Student: The target is a DUF5301 domain-containing protein from Eubacterium.

Target sequence: MTLFACGKKANPIILPQSSDVVSVDVIDGENTVNSSDKTWIDEVISGLSDSKQTNRESVQDSPHVNDYIRIEINSQTEKTTVFVYKDKGKFYIEQPYNGIYIIDSDLYKMFWELY

Starting minibinder: MKKLFKYRIELIDLGGGKIRTKINLIEMEGLSKEERKKVLKIARELAKMLRKEVEELLRDSENPQIQSFDMDRNDPEFKEVIRKILKFLRKNQN

The predicted pose of the binder on its target:
């Protein structure tokens, strides 16, 4: 009898500690906004940490939707990539080959608001 | 004590009349949480508008290297920032 079980949920989201983050890039195609503001970085990391795991696996280098934002979280020696998108009225983040997570509209709007 | 709100705009030449835009928000000290969100949203919109306008200019002629611009945070109207950048770029086109 096997005791090993494959997870039915995405892996836990992988994020650096906000204190280790130097800056964040918000990338939409060929347009980038960068900020090293500590308050904003803390809000981004906190918001992403509050995401809810789904049962979907990320099996591609980028989301399978037409429109997404790429977030690059820059620590001193590494980058963490997270994609943000809307699909069928719900808001997601995706870490390639790690998981797909549900976020609330407030976090989505932080990156996507177009008013 | 008030802190300067500063940003740097970089226009990166990709060749063939295409550019990449990057807006660096250098200093946002003294801004509230809501003000920071608004600045970031406006910066995204500015980057998109600027790329569109510059690529339209480049379609008419090849443009040499495009450099970064440091902008004064006291200007609350990002459209005027775009005008200043476009005017500068037109002056340096042949």
């Amino acid at each position: 009898m096997t005791l090993f079980a494959c997870g039915k949920k995405a892996n836990p989201i992988i994020l650096p500690q906000s204190s280790d983050v130097v800056s964040v890039d918000v990338i939409d195609g060929e347009n980038t906004v960068n900020s090293s503001d500590k308050t904003w970085i803390d809000e981004v990391i906190s918001g992403l940490s509050d995401s809810k795991q789904t049962n979907r696996e990320s099996v591609q280098d980028s989301p399978h939707v037409n429109d997404y934002i790429r977030i690059e979280i820059n620590s001193q020696t590494e980058k963490t990539t997270v994609f943000v998108y809307k699909d069928k009225g719900k808001f997601y983040i995706e870490q390639p080959y790690n998981g797909i997570y549900i976020i609330d509209s407030d976090l989505y709007k932080m990156f996507w608001e177009l008013y | 004590m008030k802190k300067l709100f500063k940003y740097r705009i970089e226009l990166i030449d990709l060749g063939g009349g295409k550019i990449r835009t990057k807006i660096n928000l250098i200093e946002m000290e003294g801004l509230s949480k809501e003000e920071r969100k608004k600045v970031l949203k406006i910066a995204r919109e500015l980057a998109k508008m600027l790329r569109k306008e510059v690529e339209e200019l480049l379609r008419d002629s090849e443009n040499p290297q495009i450099q970064s611009f440091d902008m004064d945070r006291n200007d609350p109207e990002f459209k005027e920032v775009i005008r200043k950048i476009l005017k500068f770029l037109r002056k340096n086109q042949n």

Tutor: All the structures and outcomes here are computed predictions, and none reflects a measured affinity.

Student: What happens in the first trial, R20K+T21A+K22R?

Tutor: It is predicted to be damaging. On the binder's second strand, Lys20 still touches target Glu30 but loses the salt bridge arginine made. Ala21 keeps the backbone hydrogen bonds to target Glu30 and Thr32 but, lacking a hydroxyl, drops the bond to Asn31. Arg22 gains a salt bridge with target Asp25, apparently too little to compensate. The starting design remains the running best.

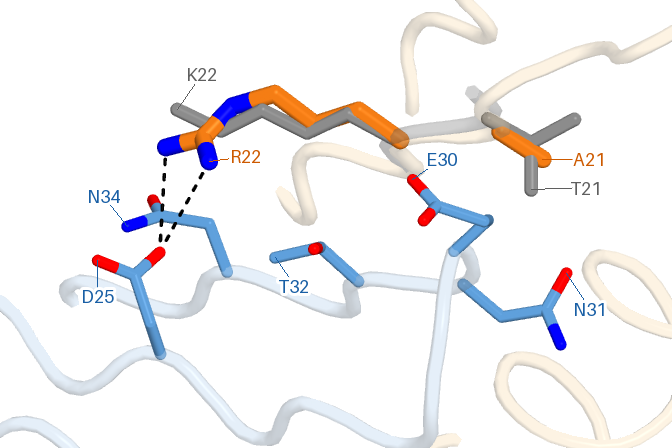
T21A and K22R near target Asp25, Glu30, Asn31, Thr32 and Asn34, with old side chains gray, new ones orange and target residues blue. Only one of the repeated predictions is pictured each time, with dashes for its possible hydrogen bonds; the description keeps to bonds found in a majority of the models.

Student: And K22L+R44K+K48R?

Tutor: The prediction is severely damaging, with no reliable bound structure. In the running best, binder Lys22 lies against target Thr32 and Asn34. On the binder's first helix, Lys48 touches target Asn31, while Arg44 pairs with target Asp28, contacts Val33 and hydrogen-bonds to the Phe111 backbone. Lysine may be unable to reproduce that network, but the cause cannot be singled out.

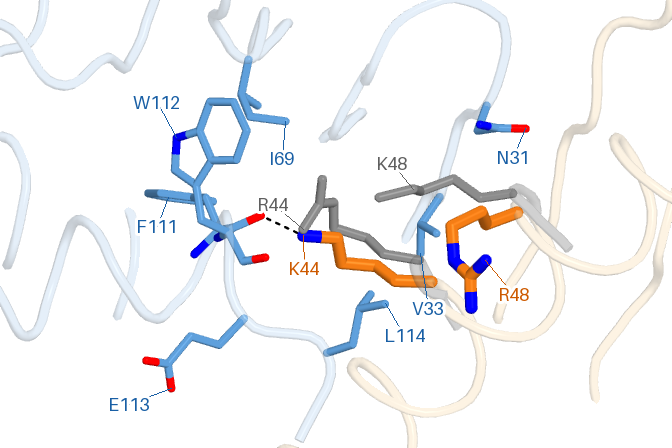
R44K and K48R with target Asn31, Val33, Phe111 and nearby residues.

Student: What about L40M+K41R+R44M?

Tutor: This is predicted to be highly advantageous, and it becomes the running best. Binder Met44 gives up arginine's polar bonds and settles against target Val26, Asp28, Asn31, Thr32 and Val33. Met40 keeps leucine's contact with target Trp40 and adds Val33 and Ser35, while Arg41 touches target Glu113 as lysine did. Flexible, nonpolar methionines plausibly fit this valine-bearing surface well, though the three substitutions share the credit.

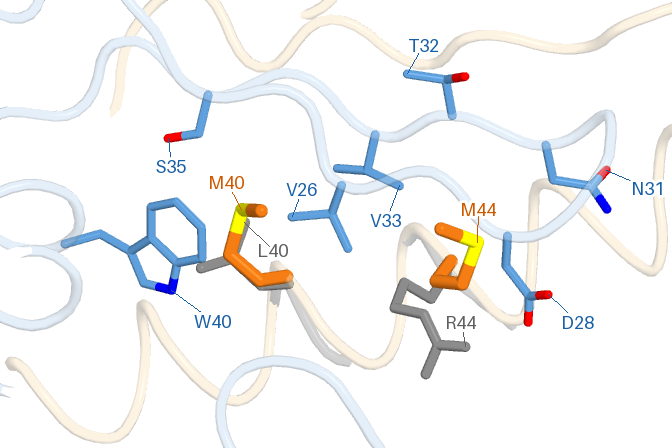
R44M and L40M against target Val26, Asp28, Asn31, Thr32, Val33, Ser35 and Trp40.

Student: How does L14N+K37R+R51E fare?

Tutor: It is predicted to be damaging. Binder Arg37 preserves lysine's salt bridge to target Glu43 and its contact with Met110. However, Asn14 on the first strand and Glu51 on the helix both lose contact with target Glu30, although Glu51 still hydrogen-bonds to target Asn31. A negative charge near that glutamate is a likely liability.

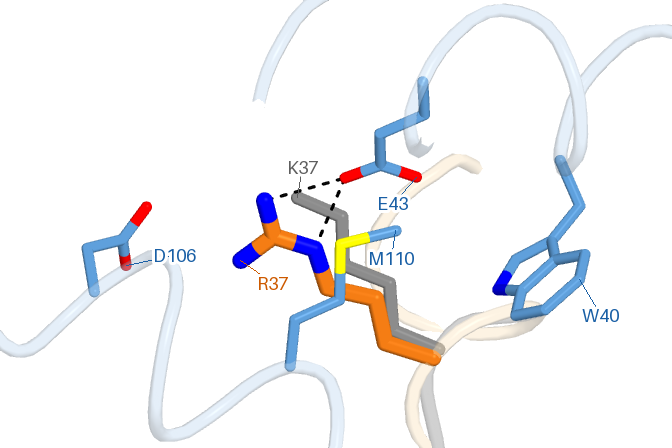
K37R beside target Trp40, Glu43, Asp106 and Met110.

Student: What does T21K+N24H+M28Q do?

Tutor: Heavy damage is predicted, and no dependable complex emerges. All three sit on the binder strand that pairs with the target. Thr21 hydrogen-bonded to target Glu30, Asn31 and Thr32, Asn24 grazed target Asn34, and Met28 touched target Asp37. Replacing the compact threonine might disturb the pairing, but that is only an inference.

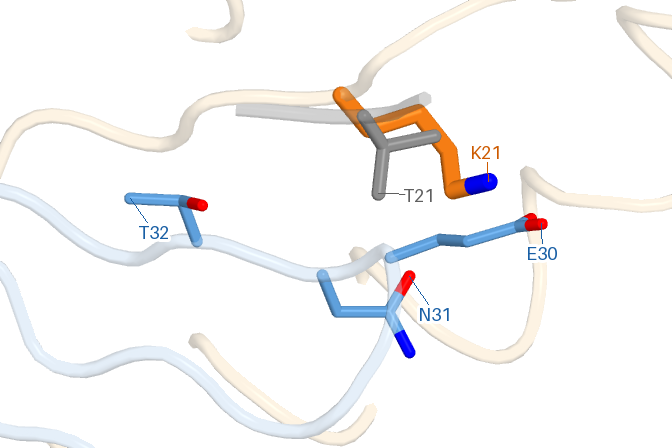
T21K near target Glu30, Asn31 and Thr32.

Student: Next is L25F+M28V+K37R.

Tutor: That is predicted to be tolerated, leaving the running best unchanged. Binder Phe25 keeps the backbone bond to target Asn34 and the contact with Val33, and also reaches Ser35. Val28 still meets target Asp37, and Arg37 still pairs with target Glu43. With each role preserved, the exact side chain seems to matter little.

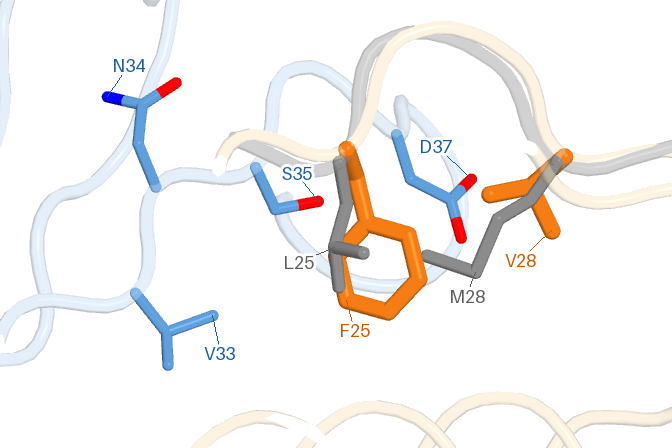
L25F and M28V along target Val33, Asn34, Ser35 and Asp37.

Student: And R20A+I26V+A43S?

Tutor: These too are predicted to be tolerated, with no gain. Binder Ala20 touches target Glu30 without a salt bridge, Val26 loses a faint contact with target Ser36, and Ser43 sits against target Val33 as alanine did. The salt bridge from position 20 therefore looks dispensable, which shifts suspicion in the first trial toward T21A.

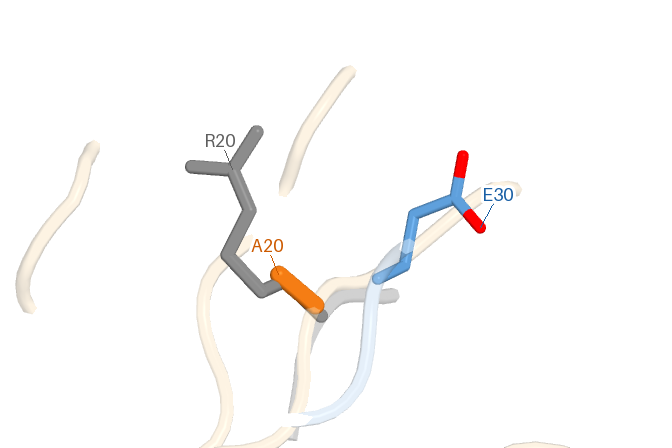
R20A beside target Glu30.

Student: What comes of I26Y+R41L+K48Y?

Tutor: The set is predicted to be very damaging, and the binder's placement becomes uncertain. Binder Ile26 only brushed target Ser36, but Arg41 lay against target Glu113 and Lys48 formed a salt bridge with target Asp28. Removing two positive charges facing acidic residues could be responsible, as could the bulk of the tyrosines.

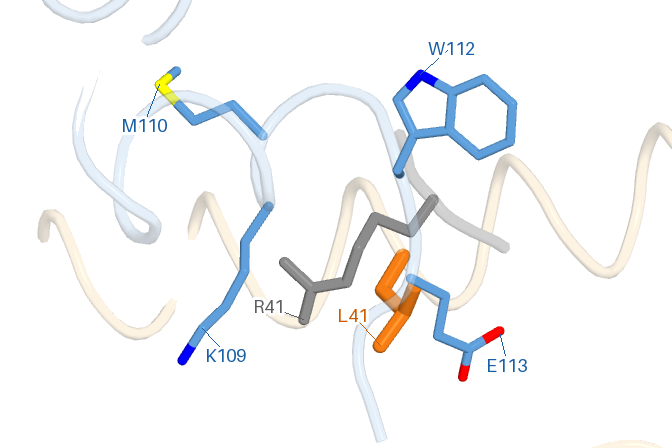
R41L, laid onto the earlier design's pose, near target Lys109, Met110, Trp112 and Glu113.

Student: How about T21A+N24D+R41K?

Tutor: It comes out as damaging in the prediction. Binder Ala21 again loses the hydrogen bond to target Asn31, and Lys41 only skims target Glu113 and Leu114. Asp24 stays at the fringe of target Asn34 but brings negative charge toward an acidic surface, and nearby binder Lys22 loses its salt bridge to target Asp25. Any of these could contribute.

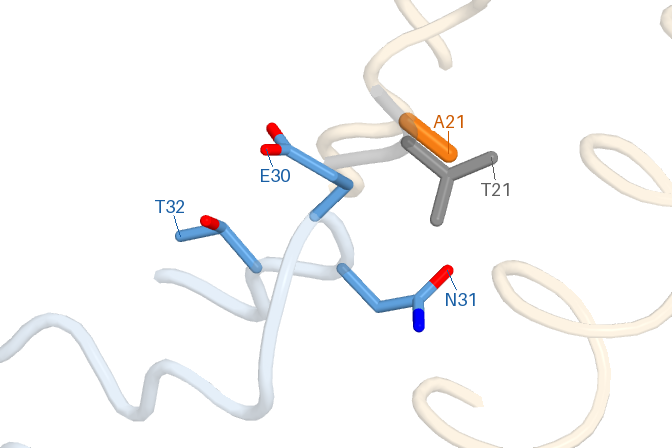
T21A with target Glu30, Asn31 and Thr32.

Student: What is the outcome of R20F+K33R+E45K?

Tutor: They are predicted to be damaging together. Binder Phe20 trades the salt bridge with target Glu30 for contact with Glu30 and Thr32. Arg33 keeps the pairing with target Glu43, and Lys45 removes a negative charge near target Glu113 without forming a lasting contact. Since alanine was tolerated at 20, an aromatic ring on this polar patch is more suspect than the lost charge. Binder Lys37 also slips off target Met110.

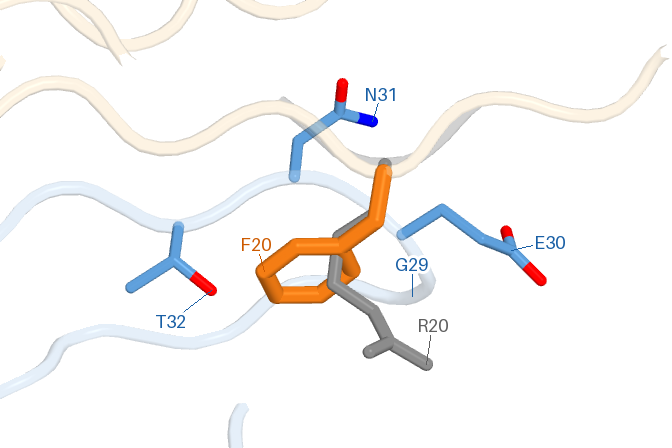
R20F near target Gly29, Glu30, Asn31 and Thr32.

Student: And I26S+K48R+R51Y?

Tutor: The prediction is that they are tolerated, so the running best stands. Binder Arg48 maintains the salt bridge to target Asp28, suggesting that either positive residue serves. Tyr51 rests against target Glu30 and Asn31, giving up arginine's hydrogen bond to the latter, and Ser26 remains peripheral, near target Ser36 and Asp37.

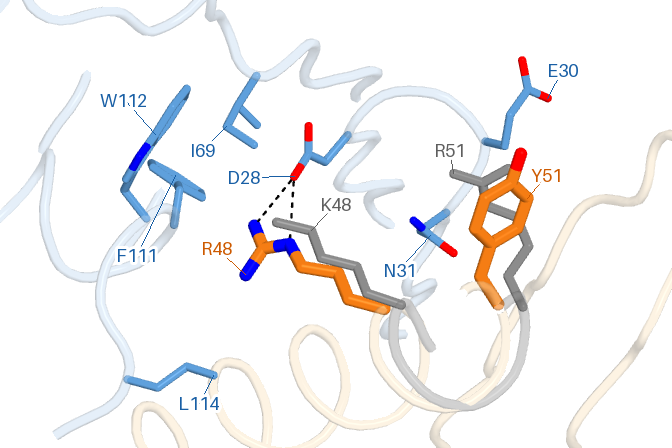
K48R and R51Y with target Asp28, Glu30, Asn31 and neighbouring residues.

Student: What does L14M+T21P+E45D bring?

Tutor: Its predicted effect is damaging. Proline has no backbone amide hydrogen to donate, and binder Pro21 loses the bonds to target Glu30 and Asn31, keeping only the one to Thr32. That probably frays the strand pairing. Met14 also leaves target Glu30, and Asp45 makes no persistent contact.

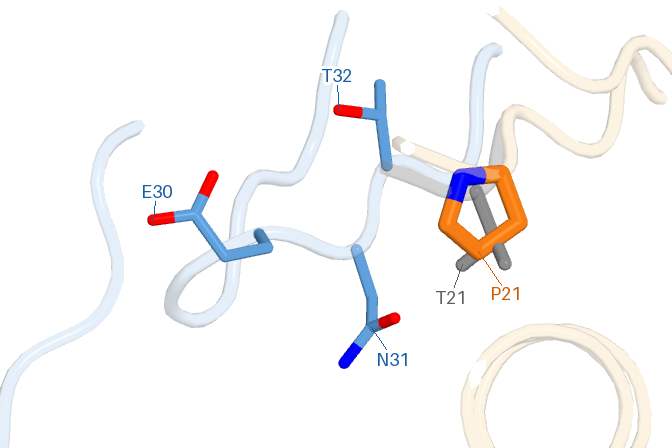
T21P beside target Glu30, Asn31 and Thr32.

Student: What about I23T+A47G+R51Y?

Tutor: This combination is predicted to be strongly damaging, which the contacts do little to explain. Binder Thr23 retains the backbone bonds to target Thr32 and Asn34 and touches Val33. Gly47 grazes target Asn31 as before, and Tyr51, previously tolerated, meets target Glu30 without the hydrogen bond to Asn31. Perhaps glycine loosens the helix, or threonine weakens the binder's nonpolar packing.

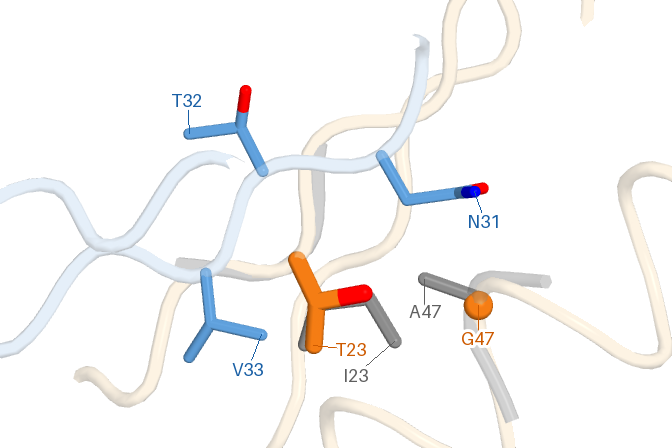
I23T and A47G near target Asn31, Thr32 and Val33.

Student: And L14Y+R20Y+M44S?

Tutor: A large damaging effect is predicted. Binder Ser44 abandons methionine's whole patch around target Val26 and Val33, instead contacting target Leu114 and Tyr115. Serine is presumably too small and polar to fill that space. Tyr14 also loses target Glu30 and Tyr20 cannot form a salt bridge with it, so position 44 may not be the only cause.

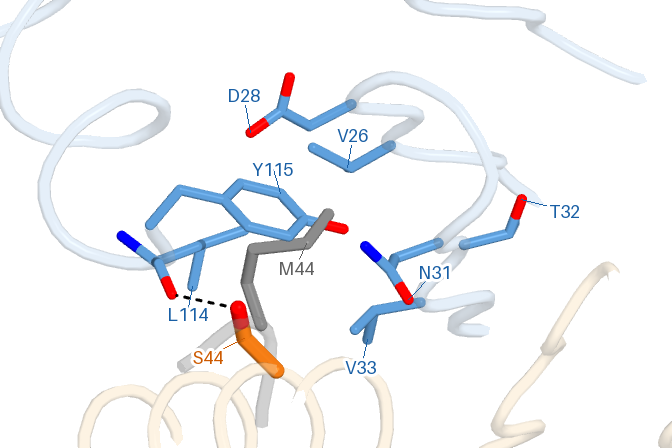
M44S with target Val26, Asp28, Asn31, Thr32, Val33, Leu114 and Tyr115.

Student: How does N24T+K37N+M40Y turn out?

Tutor: It is predicted to be tolerated but is not carried forward. Binder Tyr40 spreads across target Val26, Val33, Trp40, Met110 and Phe111, and hydrogen-bonds to the Phe111 backbone, so there is room for a ring. Thr24 sits closer against target Asn34, while Asn37 loses the salt bridge to target Glu43. Gains and losses may cancel.

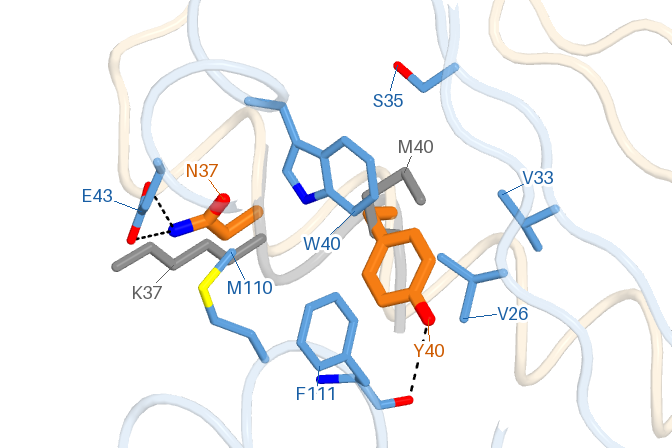
M40Y and K37N among target Val26, Val33, Ser35, Trp40, Glu43, Met110 and Phe111.

Student: What happens with K22R+I42N+R51Y?

Tutor: These are predicted to be advantageous and enter the running best. Binder Arg22 keeps lysine's salt bridge to target Asp25 and its contact with Thr32. Tyr51 stays against target Glu30 but drops the bond to Asn31, and position 42 is off the interface before and after. Binder Arg41 gains a hydrogen bond to the backbone of target Lys109, and Ala47 moves against target Asn31. The substituted residues' own contacts offer no clear explanation.

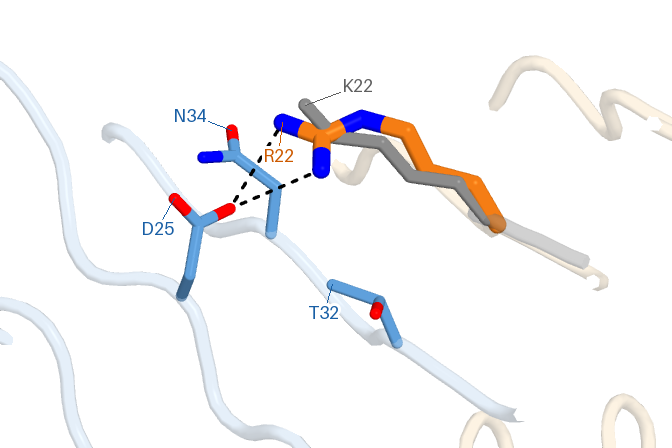
K22R with target Asp25, Thr32 and Asn34.

Student: And L25V+E45K+M49K?

Tutor: The prediction is advantageous, and the running best takes all three. Binder Lys45 forms a salt bridge with target Glu113, where glutamate had no stable contact. Val25 keeps the backbone bond to target Asn34 while shedding contacts with Val33 and Ser35, and Lys49, like the methionine it replaces, stays off the interface. Better charge matching is a plausible reason, although E45K also appeared in a damaging set, without this bridge.

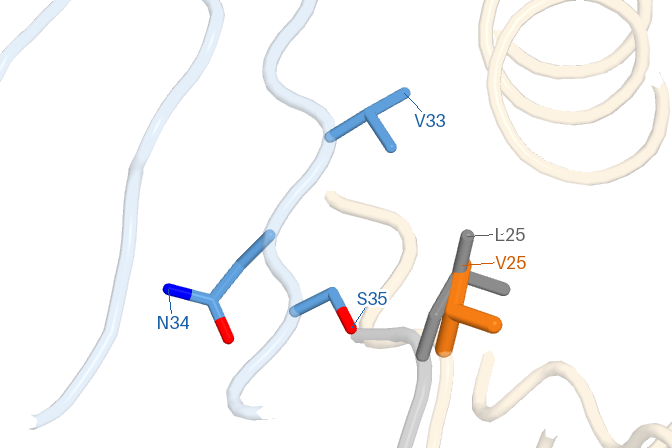
L25V beside target Val33, Asn34 and Ser35.

Student: What about R22K+N24D+K45E?

Tutor: That is predicted to be damaging. Binder Lys22 still touches target Thr32 but loses the salt bridge to Asp25, as happened before alongside Asp24, which again only grazes target Asn34. Glu45 replaces the attraction to target Glu113 with like charges close together. The binder seems to suffer from becoming more negative against this acidic face.

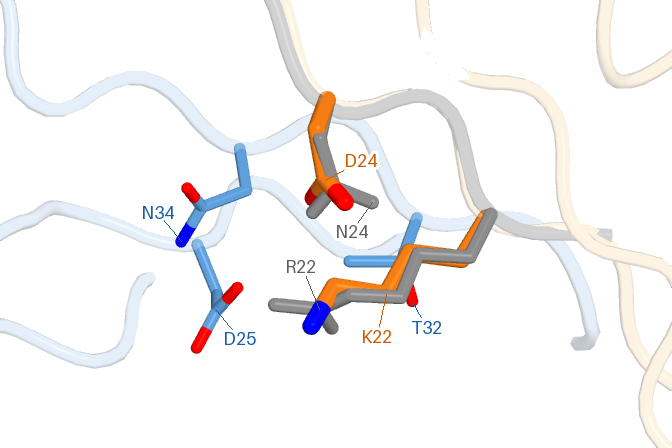
R22K and N24D near target Asp25, Thr32 and Asn34.

Student: And M40L+R41V+K45Y?

Tutor: They are predicted to be tolerated, and the running best stays. Binder Leu40 keeps target Ser35 and Trp40 but loses Val33. Val41 and Tyr45 both forfeit salt bridges to target Glu113, the first still touching it and the second hardly at all. Those bridges thus appear optional, and avoiding repulsion may matter more. Leucine's acceptance also suggests, without proving, that Met44 drove the earlier large gain.

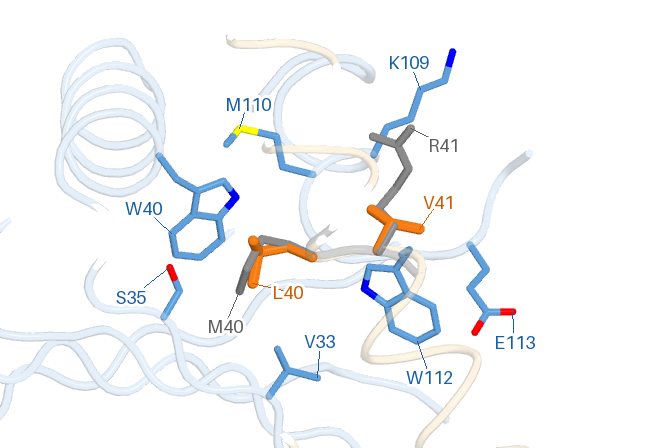
M40L and R41V with target Val33, Ser35, Trp40, Lys109, Met110, Trp112 and Glu113.

Student: Which design is best overall?

Tutor: The one that accumulates L40M+K41R+R44M, K22R+I42N+R51Y and L25V+E45K+M49K. It is predicted to be far better than the start, with a confidently modelled interface.

Final sequence: MKKLFKYRIELIDLGGGKIRTRINVIEMEGLSKEERKKVMRNAMKLAKKLYKEVEELLRDSENPQIQSFDMDRNDPEFKEVIRKILKFLRKNQN

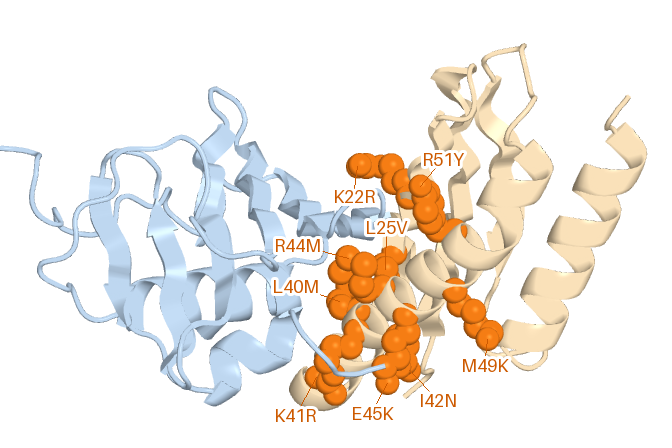
The final complex, with the target pale blue, the binder pale orange and side chains that differ from the start as orange spheres.

Student: So what does this target want from a binder?

Tutor: The predictions favor a strand and a helix working together. Binder positions 21, 23 and 25 pair through their backbones with target Glu30, Thr32 and Asn34. Threonine is preferred at 21, where it also bonds to target Asn31, and every set replacing it fared worse. Position 25 accepts nonpolar residues of several sizes.

On the helix, they favor methionine at 44, against target Val26 and Val33, and a sizeable hydrophobic residue at 40, against target Trp40. Around that core, positive residues suit the target's acids: binder 22 faces target Asp25, 48 faces Asp28, 33 and 37 face Glu43, and 41 and 45 face Glu113. Several of these bridges can be spared.

The predictions disfavor sets containing acidic residues at binder positions 24, 45 or 51, aromatics at 20, lysine or serine at 44, or threonine at 23 with glycine at 47. Because substitutions always came in groups, each of these preferences remains an inference.